Mutating a nanobody against a four helix bundle protein from Chloroflexota

A tryptophan sits among aliphatic and acidic side chains on one face of the target, a four helix bundle protein from Chloroflexota. The binder is a nanobody modelled against that face. All structures and binding outcomes here come from computation, and none has been measured.

Target sequence: MSDKFVKFEDWEKTVPDFIKKDSLWESLYYRVALYLYDLVWDDCEILQKDFRAKNNVGQVVRSSGGISANMEEAAGRGIGTPDYVRILKISLDEIRETRGWYYRSRHALPSELLEHRFKVIDRLKALVVNTLNSHKGNLGKKK

Starting nanobody: QVQLVESGGGLVQPGRSLRLSCAASGYIGRGRRRAWYRQAPGKQRELVASISGFGRTYYADSVKGRFTISRDNGKNTVYLQMNSLKPEDTAVYYCNVFLYYYWGQGTQVTVSS

Predicted complex (target, then binder):
Amino acid sequence: MSDKFVKFEDWEKTVPDFIKKDSLWESLYYRVALYLYDLVWDDCEILQKDFRAKNNVGQVVRSSGGISANMEEAAGRGIGTPDYVRILKISLDEIRETRGWYYRSRHALPSELLEHRFKVIDRLKALVVNTLNSHKGNLGKKK
Amino acid sequence: QVQLVESGGGLVQPGRSLRLSCAASGYIGRGRRRAWYRQAPGKQRELVASISGFGRTYYADSVKGRFTISRDNGKNTVYLQMNSLKPEDTAVYYCNVFLYYYWGQGTQVTVSS
């Protein structure tokens, strides 16, 4: 990857120990979701300077924040339960929406930045999909 | 628009000290994390130190006990005090507002006899 982007592993080193003590921190998809949110936060400095793109700031902050917030709610329901699966699917919806806001923001973001963000978003999507697949047998059967 | 200018680099002998400065033009929120990175020729850019808006610090193992990051919000400036410099500290040093896409041009630090 390009040397100009702050790596996920370097971002992790800056996270306080009191955040890392939560068992949800052990889940890679949760850590990647928080990394993505911090990237969104700083990318919004660029978006807010373009008159048209600033209207996307609120939307992408909300959708990207919803990713990890729904992961927190899902974990609170008990990992592996039907409610966990249902709420984690909401995180997947927020991942897809966040991807859309980046594409819609392409006119105000450098192309190399966009490529990096799409790779992070698509990695996160894959992690959540893999997690959902490991649990989905129960939901499909119970309907 | 935030612009970042690093300064304070130079050529020094091993065991000496340097103090790097990173001045920012434009608004930086009080809560924004600031960081120093370095890049030696042929190597990837690596995180050296960071400081949160509330003063919590991180240091790479290779610089712990030798380097100190600090900030002066009144001057919109962050500093890296580098003591006991070693040849392996030779690099271009960059500051950033953590995760912000745009970087400054950096300041060269060379440690050699």
């Amino acid at each position: 990857m390009s040397d100009k982007f702050v790596k996920f592993e370097d971002w992790e080193k800056t996270v306080p120990d009191f955040i890392k003590k939560d068992s949800l921190w052990e889940s890679l998809y949760y850590r990647v979701a928080l990394y993505l949110y911090d990237l969104v936060w700083d990318d919004c400095e660029i978006l807010q300077k373009d008159f048209r793109a600033k209207n996307n700031v609120g939307q992408v902050v909300r959708s990207s924040g919803g990713i990890s917030a729904n992961m927190e709610e899902a974990a609170g329901r008990g990992i592996g339960t039907p409610d966990y699966v249902r709420i984690l699917k909401i995180s997947l919806d927020e991942i897809r929406e966040t991807r859309g806001w980046y594409y819609r923001s392409r006119h105000a973001l450098p192309s190399e930045l966009l490529e990096h963000r799409f790779k992070v978003i698509d990695r996160l999507k894959a992690l959540v999909v893999n997690t959902l697949n490991s649990h989905k047998g129960n939901l499909g059967k119970k309907k | 628009q935030v612009q970042l200018v690093e300064s304070g680099g130079g050529l020094v002998q091993p065991g000496r000290s340097l103090r790097l400065s990173c001045a920012a033009s434009g608004y930086i929120g009080r809560g924004r994390r600031r960081a120093w990175y370095r890049q030696a020729p042929g190597k990837q850019r690596e995180l050296v130190a960071s400081i949160s808006g509330f003063g919590r610090t991180y240091y790479a193992d290779s610089v712990k006990g030798r380097f100190t990051i600090s900030r002066d919000n009144g001057k919109n400036t962050v500093y890296l005090q580098m003591n006991s410099l070693k040849p392996e500290d030779t690099a271009v040093y960059y500051c950033n507002v953590f995760l912000y896409y745009y970087w400054g041009q950096g300041t060269q630090v060379t440690v050699s006899s």

Numbering runs sequentially along each chain, without an antibody scheme. At the start, the binder's CDR3 lies across target Val6, Trp11, Leu39 and Leu113, while Arg32 in CDR1 forms salt bridges with target Asp42 and Glu45.

The first variant combines R33G in CDR1 with Y101F in CDR3 and is predicted to weaken binding. Binder Arg33 originally rests on target Thr14, and binder Tyr101 on target Lys4, Phe5, Pro110 and Leu113. The variant cannot be placed reliably, and the cost of losing the arginine side chain cannot be separated from that of losing the hydroxyl.

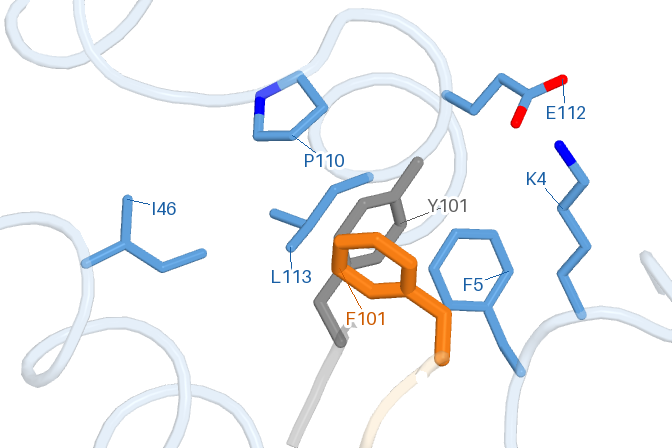
Y101F, with the old side chain in gray, the new one in orange, and target residues including Lys4, Phe5, Pro110 and Leu113 in blue. In every panel, a dashed line is a polar contact in that particular model; the description keeps to bonds found in a majority of the models.

With S50A and Y58D in CDR2, the predicted effect is negative. Binder Ser50 only grazes target Thr14, whereas binder Tyr58 lies against target Lys13. An aspartate could in principle pair with that lysine, but no dependable pose emerges to support the idea.

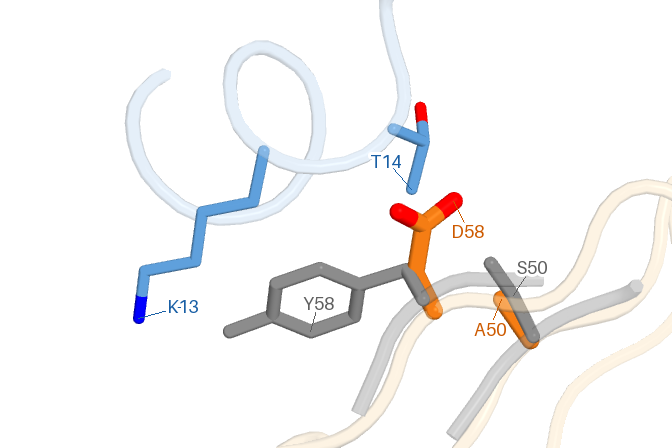
S50A and Y58D beside target Lys13 and Thr14.

The CDR3 pair F98I and L99F is far inferior by the score. The original residues cover target Val6, Trp11, Thr14, Asp38, Leu39 and Asp42 between them, and the variant's placement is uncertain. Both replacements are hydrophobic, so the difficulty may lie in their combined shape.

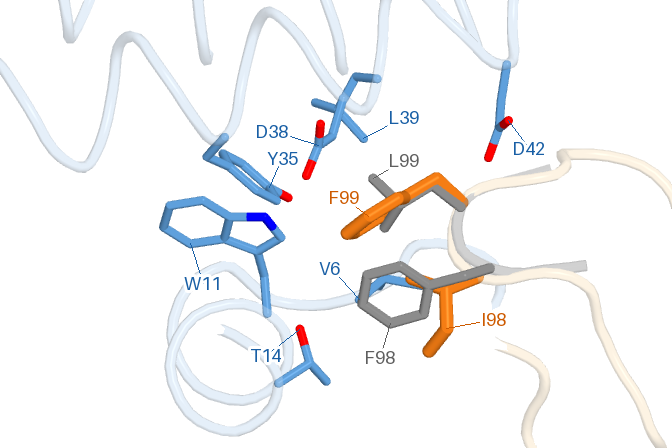
F98I and L99F among target Val6, Trp11, Tyr35, Leu39 and Asp42.

R33Y alone is predicted to destabilize the complex. A rigid ring replaces the flexible binder side chain on target Thr14, leaving no convincing pose. Bulk alone appears to be insufficient here.

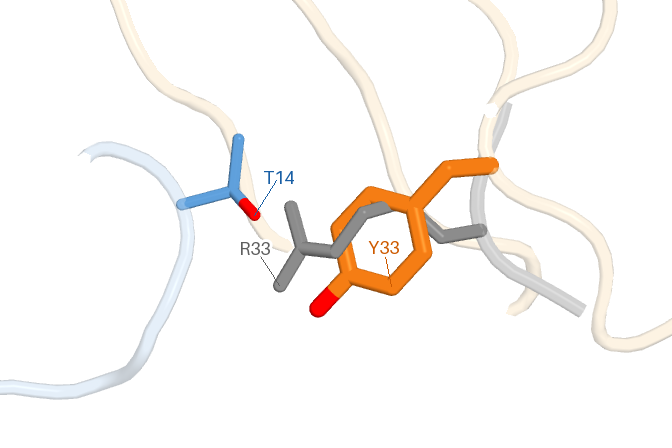
R33Y next to target Thr14.

F98M with Y101N is inferior by the score. Two binder rings go at once, one from target Val6, Trp11 and Thr14, the other from the patch around target Phe5 and Pro110. Lost nonpolar surface is a plausible cause, although the new contacts are unresolved and neither mutation is isolated.

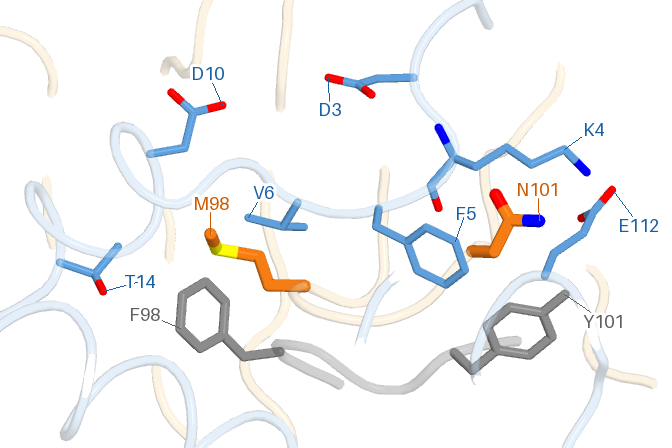
F98M and Y101N with target Lys4, Phe5, Val6, Thr14 and Glu112.

R32G is predicted to weaken binding. Glycine cannot make the binder's salt bridges to target Asp42 and Glu45, and the variant finds no reliable orientation. This result alone does not say whether the charge or the body of the side chain matters.

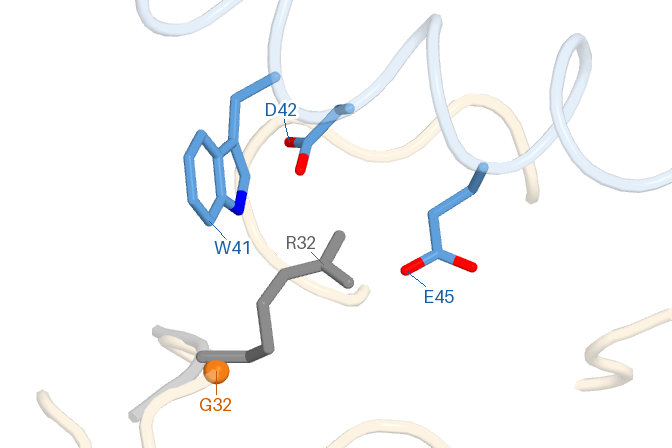
R32G near target Trp41, Asp42 and Glu45, with the variant laid onto the earlier design's pose.

V97N and F98T together leave the score essentially unchanged. Binder position 97 skims target Asp42 before and after. Binder Thr98 trades the ring's packing for a hydrogen bond to that aspartate, and binder Arg33 gains one to target Thr14. Polar contacts may offset the lost packing. The starting sequence remains the working design.

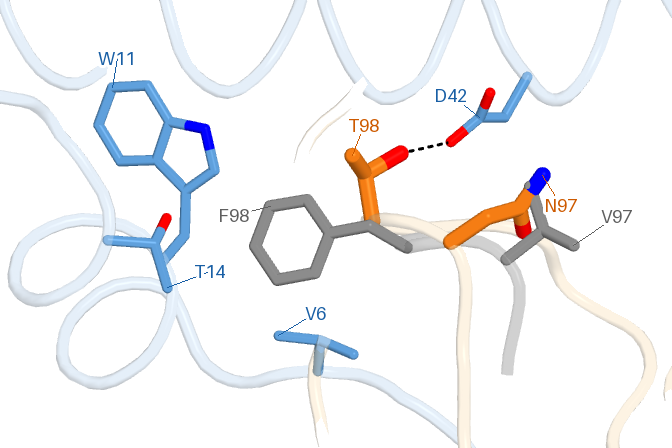
V97N and F98T with target Val6, Trp11, Thr14 and Asp42.

With R32M, the modelled interface improves. Binder Met32 lies against target Asp42 and Glu45 in place of the salt bridges. Binder Tyr27 and Tyr37 gain hydrogen bonds to target Glu45 and Asp10 respectively, while binder Gln39 loses its bond to target Asp3. Taken with the glycine result, this suggests that position 32 benefits from a long side chain and can do without charge. R32M enters the working design.

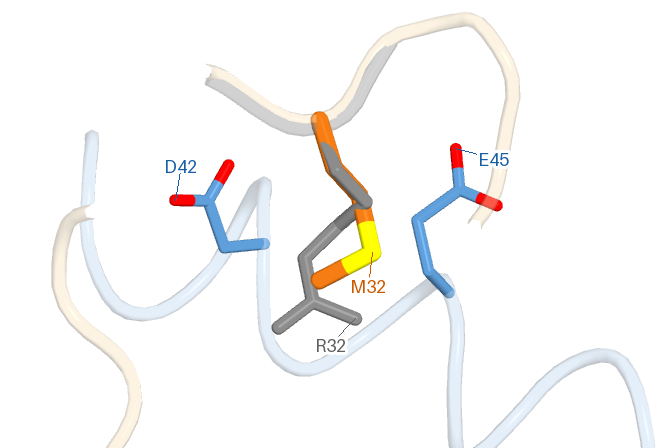
R32M against target Asp42 and Glu45, with the old binder laid onto the new pose.

L99Y with Y100G, in CDR3, is predicted to strengthen binding. Binder Tyr99 keeps the leucine's contacts with target Trp11, Asp38, Leu39 and Asp42 and its backbone hydrogen bond to target Arg117, though it leaves target Val6. Binder Gly100 gives up the tyrosine's hold on target Asp42, Asp43, Ile46 and Leu113. Meanwhile, binder Met32 reaches target Ile46, and the backbone of binder Arg33 bonds to target Asp42. Removing the ring may let CDR1 settle closer, but the gain belongs to the pair, and both are carried forward.

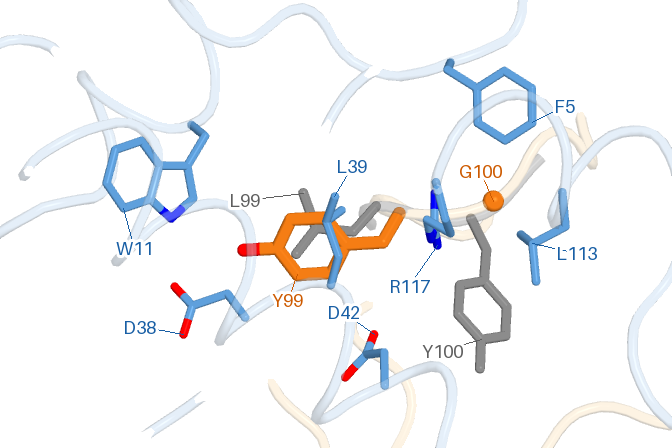
L99Y and Y100G with target Phe5, Trp11, Leu39, Asp42, Leu113 and Arg117.

R56Y in CDR2 and F98G in CDR3 have a roughly neutral predicted effect. Binder Tyr56 finds target Pro16, where arginine has no lasting partner. Binder Gly98 loses the packing on target Val6, Trp11 and Thr14, but neighbouring Tyr99 picks up that valine through packing and a bond between backbones, perhaps compensating. Neither mutation is kept.

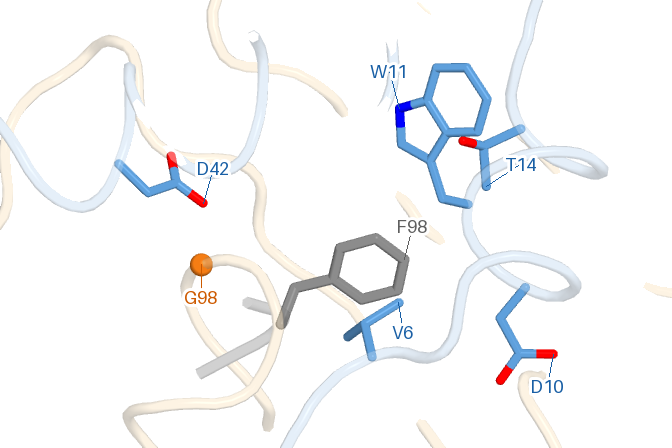
F98G with target Val6, Asp10, Trp11, Thr14 and Asp42.

When G31S in CDR1 accompanies R56Y, the modelled interface deteriorates. Binder Ser31 adds a hydrogen bond to target Trp41, and binder Tyr56 again meets target Pro16. These gains may not repay the loss of binder Met32's contact with target Ile46 and of the binder's backbone bonds to target Asp42 and Arg117, though the previous variant tolerates the same losses.

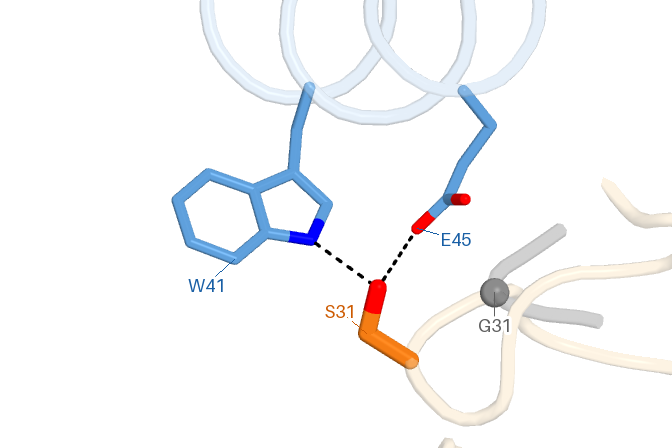
G31S near target Trp41 and Glu45.

Y58R is predicted to destabilize the complex severely. In the working design this CDR2 ring rests on target Lys13 and Thr14, and with arginine no trustworthy pose remains. A flat ring probably suits the lysine's hydrocarbon stem better than a charged group does, which also fits the earlier aspartate variant.

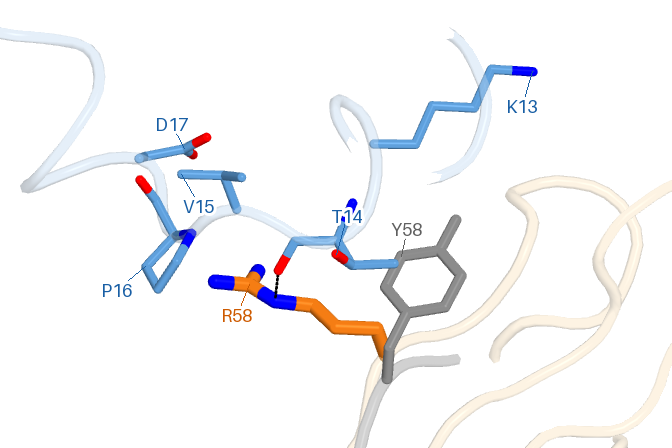
Y58R beside the target stretch from Lys13 to Asp17.

For G29S in CDR1, the predicted effect is strongly negative. Binder Ser29 forms a hydrogen bond with target Glu45, which glycine only brushes. However, binder Met32, Arg33 and Phe98 lose contacts with target Ile46, Asp42 and Trp11 respectively. The local bond seems to come at the expense of the wider fit.

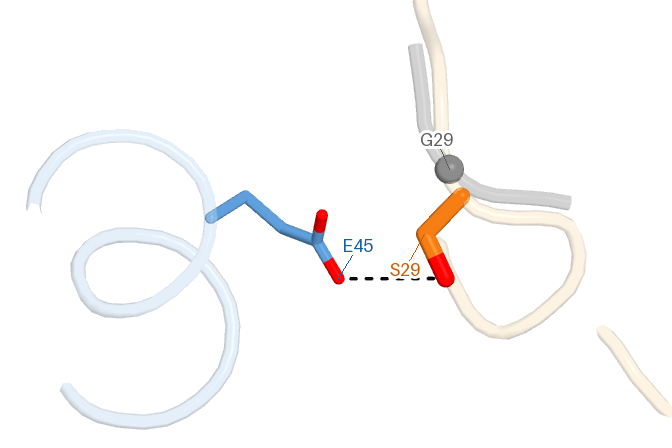
G29S at target Glu45, with the old binder laid onto the new pose.

N96A and G100L, both in CDR3, give a variant that is inferior by the score. Binder position 96 has little contact in either form. Binder Leu100 refills the space on target Asp42, Asp43, Ile46 and Leu113, while binder Met32 and Arg33 lose the contacts gained when Gly100 arrived. This is consistent with the two loops competing for one surface.

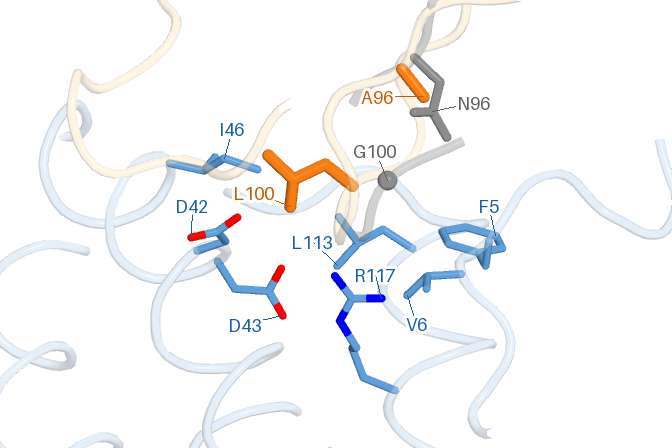
N96A and G100L with target Val6, Asp42, Asp43, Ile46 and Leu113.

R56Y by itself is predicted to weaken binding. The ring reaches target Pro16, but binder Met32 parts from target Ile46, binder Arg33 from target Asp42, and binder Tyr101 from target Glu112. One peripheral contact apparently does not cover those losses.

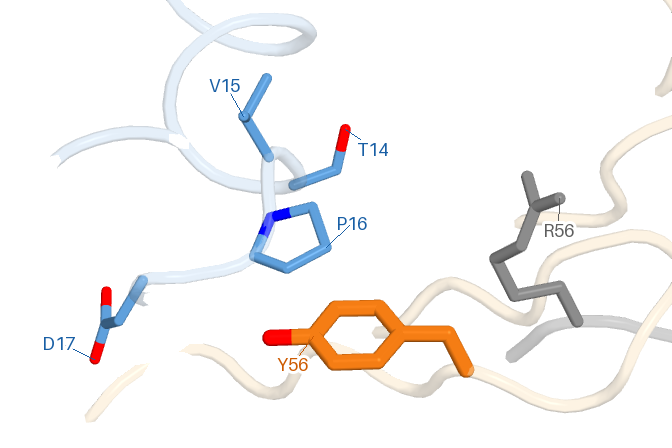
R56Y beside target Thr14, Val15, Pro16 and Asp17.

G29R with Y99F is predicted to stabilize the complex. Binder Arg29 stretches along target Glu45, Ile46 and Lys49, a reach that glycine and serine lack. Binder Phe99 retains the tyrosine's contacts and adds target Tyr35, so a ring without a hydroxyl may sit more easily in this partly nonpolar patch. Target Thr14 gains a hydrogen bond from binder Arg33 and loses contact with binder Phe98. The mutations' separate contributions are unknown, and both join the working design.

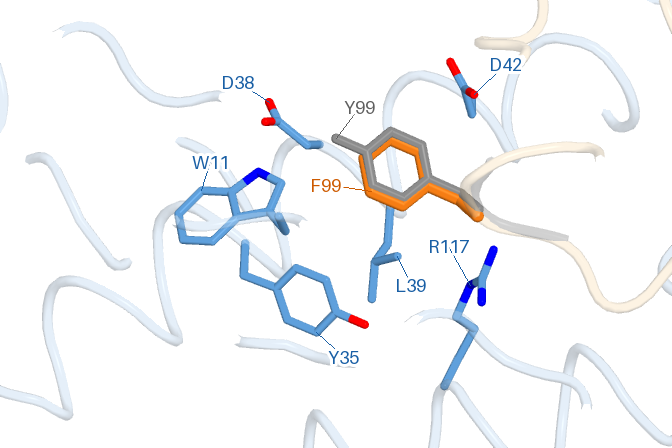
Y99F among target Trp11, Tyr35, Asp38, Leu39, Asp42 and Arg117.

R56Y with F99Y makes the modelled interface deteriorate sharply. Binder Tyr56 touches target Pro16, and binder Tyr99 bonds to target Asp38 but leaves target Tyr35. Binder Arg29 gains a salt bridge with target Glu45 while losing target Ile46. The added polar contacts seem a poor exchange for packing, but R56Y is unfavorable alone in the earlier background, so the hydroxyl cannot be singled out.

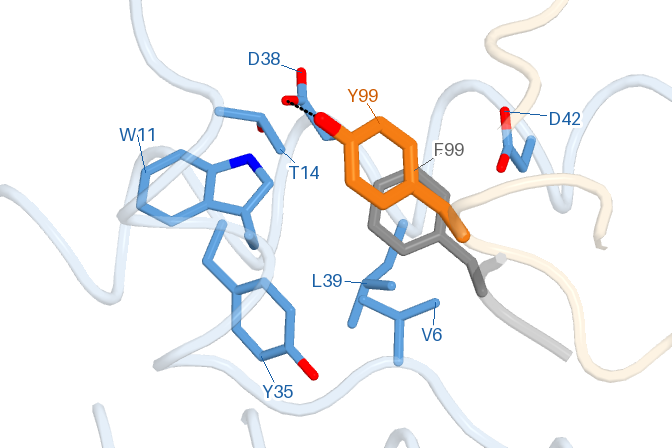
F99Y among target Val6, Trp11, Tyr35, Asp38, Leu39 and Asp42.

The best design carries G29R, R32M, L99F and Y100G relative to the start. It is far superior to the starting nanobody by the score, and its interface is predicted with confidence.

Final nanobody: QVQLVESGGGLVQPGRSLRLSCAASGYIRRGMRRAWYRQAPGKQRELVASISGFGRTYYADSVKGRFTISRDNGKNTVYLQMNSLKPEDTAVYYCNVFFGYYWGQGTQVTVSS

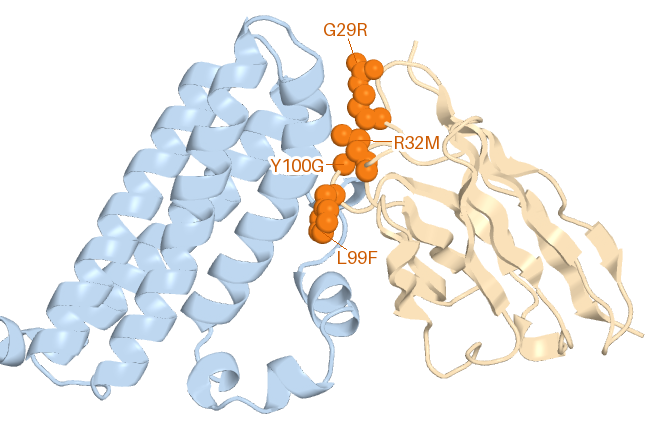
The whole final complex, with the target in pale blue, the binder in pale orange and the side chains that differ from the start as orange spheres.

The predictions favor packing against this target, even over its acidic residues. At the centre, they favor phenylalanine at binder position 99, against target Trp11, Tyr35 and Leu39, with glycine at binder position 100. Context matters, since the same phenylalanine fares badly alongside Ile98 in the starting binder. Along target Glu45 and Ile46 they favor long side chains, here binder Met32 and Arg29.

The rest of the modelled interface is carried by binder Arg33, bonded to target Thr14 and Asp42, and by aromatic residues: binder Tyr58 on target Lys13, binder Tyr101 on target Phe5 and Pro110, and framework Tyr37 and Trp103 on target Asp10 and Lys4. Binder Phe98 is replaceable in some combinations. The predictions disfavor charge at binder position 58, glycine at 32, serine at 29 and tyrosine at 33 or 56, and possibly bulk at 100. They also caution against buying a new hydrogen bond or edge contact at the cost of CDR1's fit on target Asp42 and Ile46.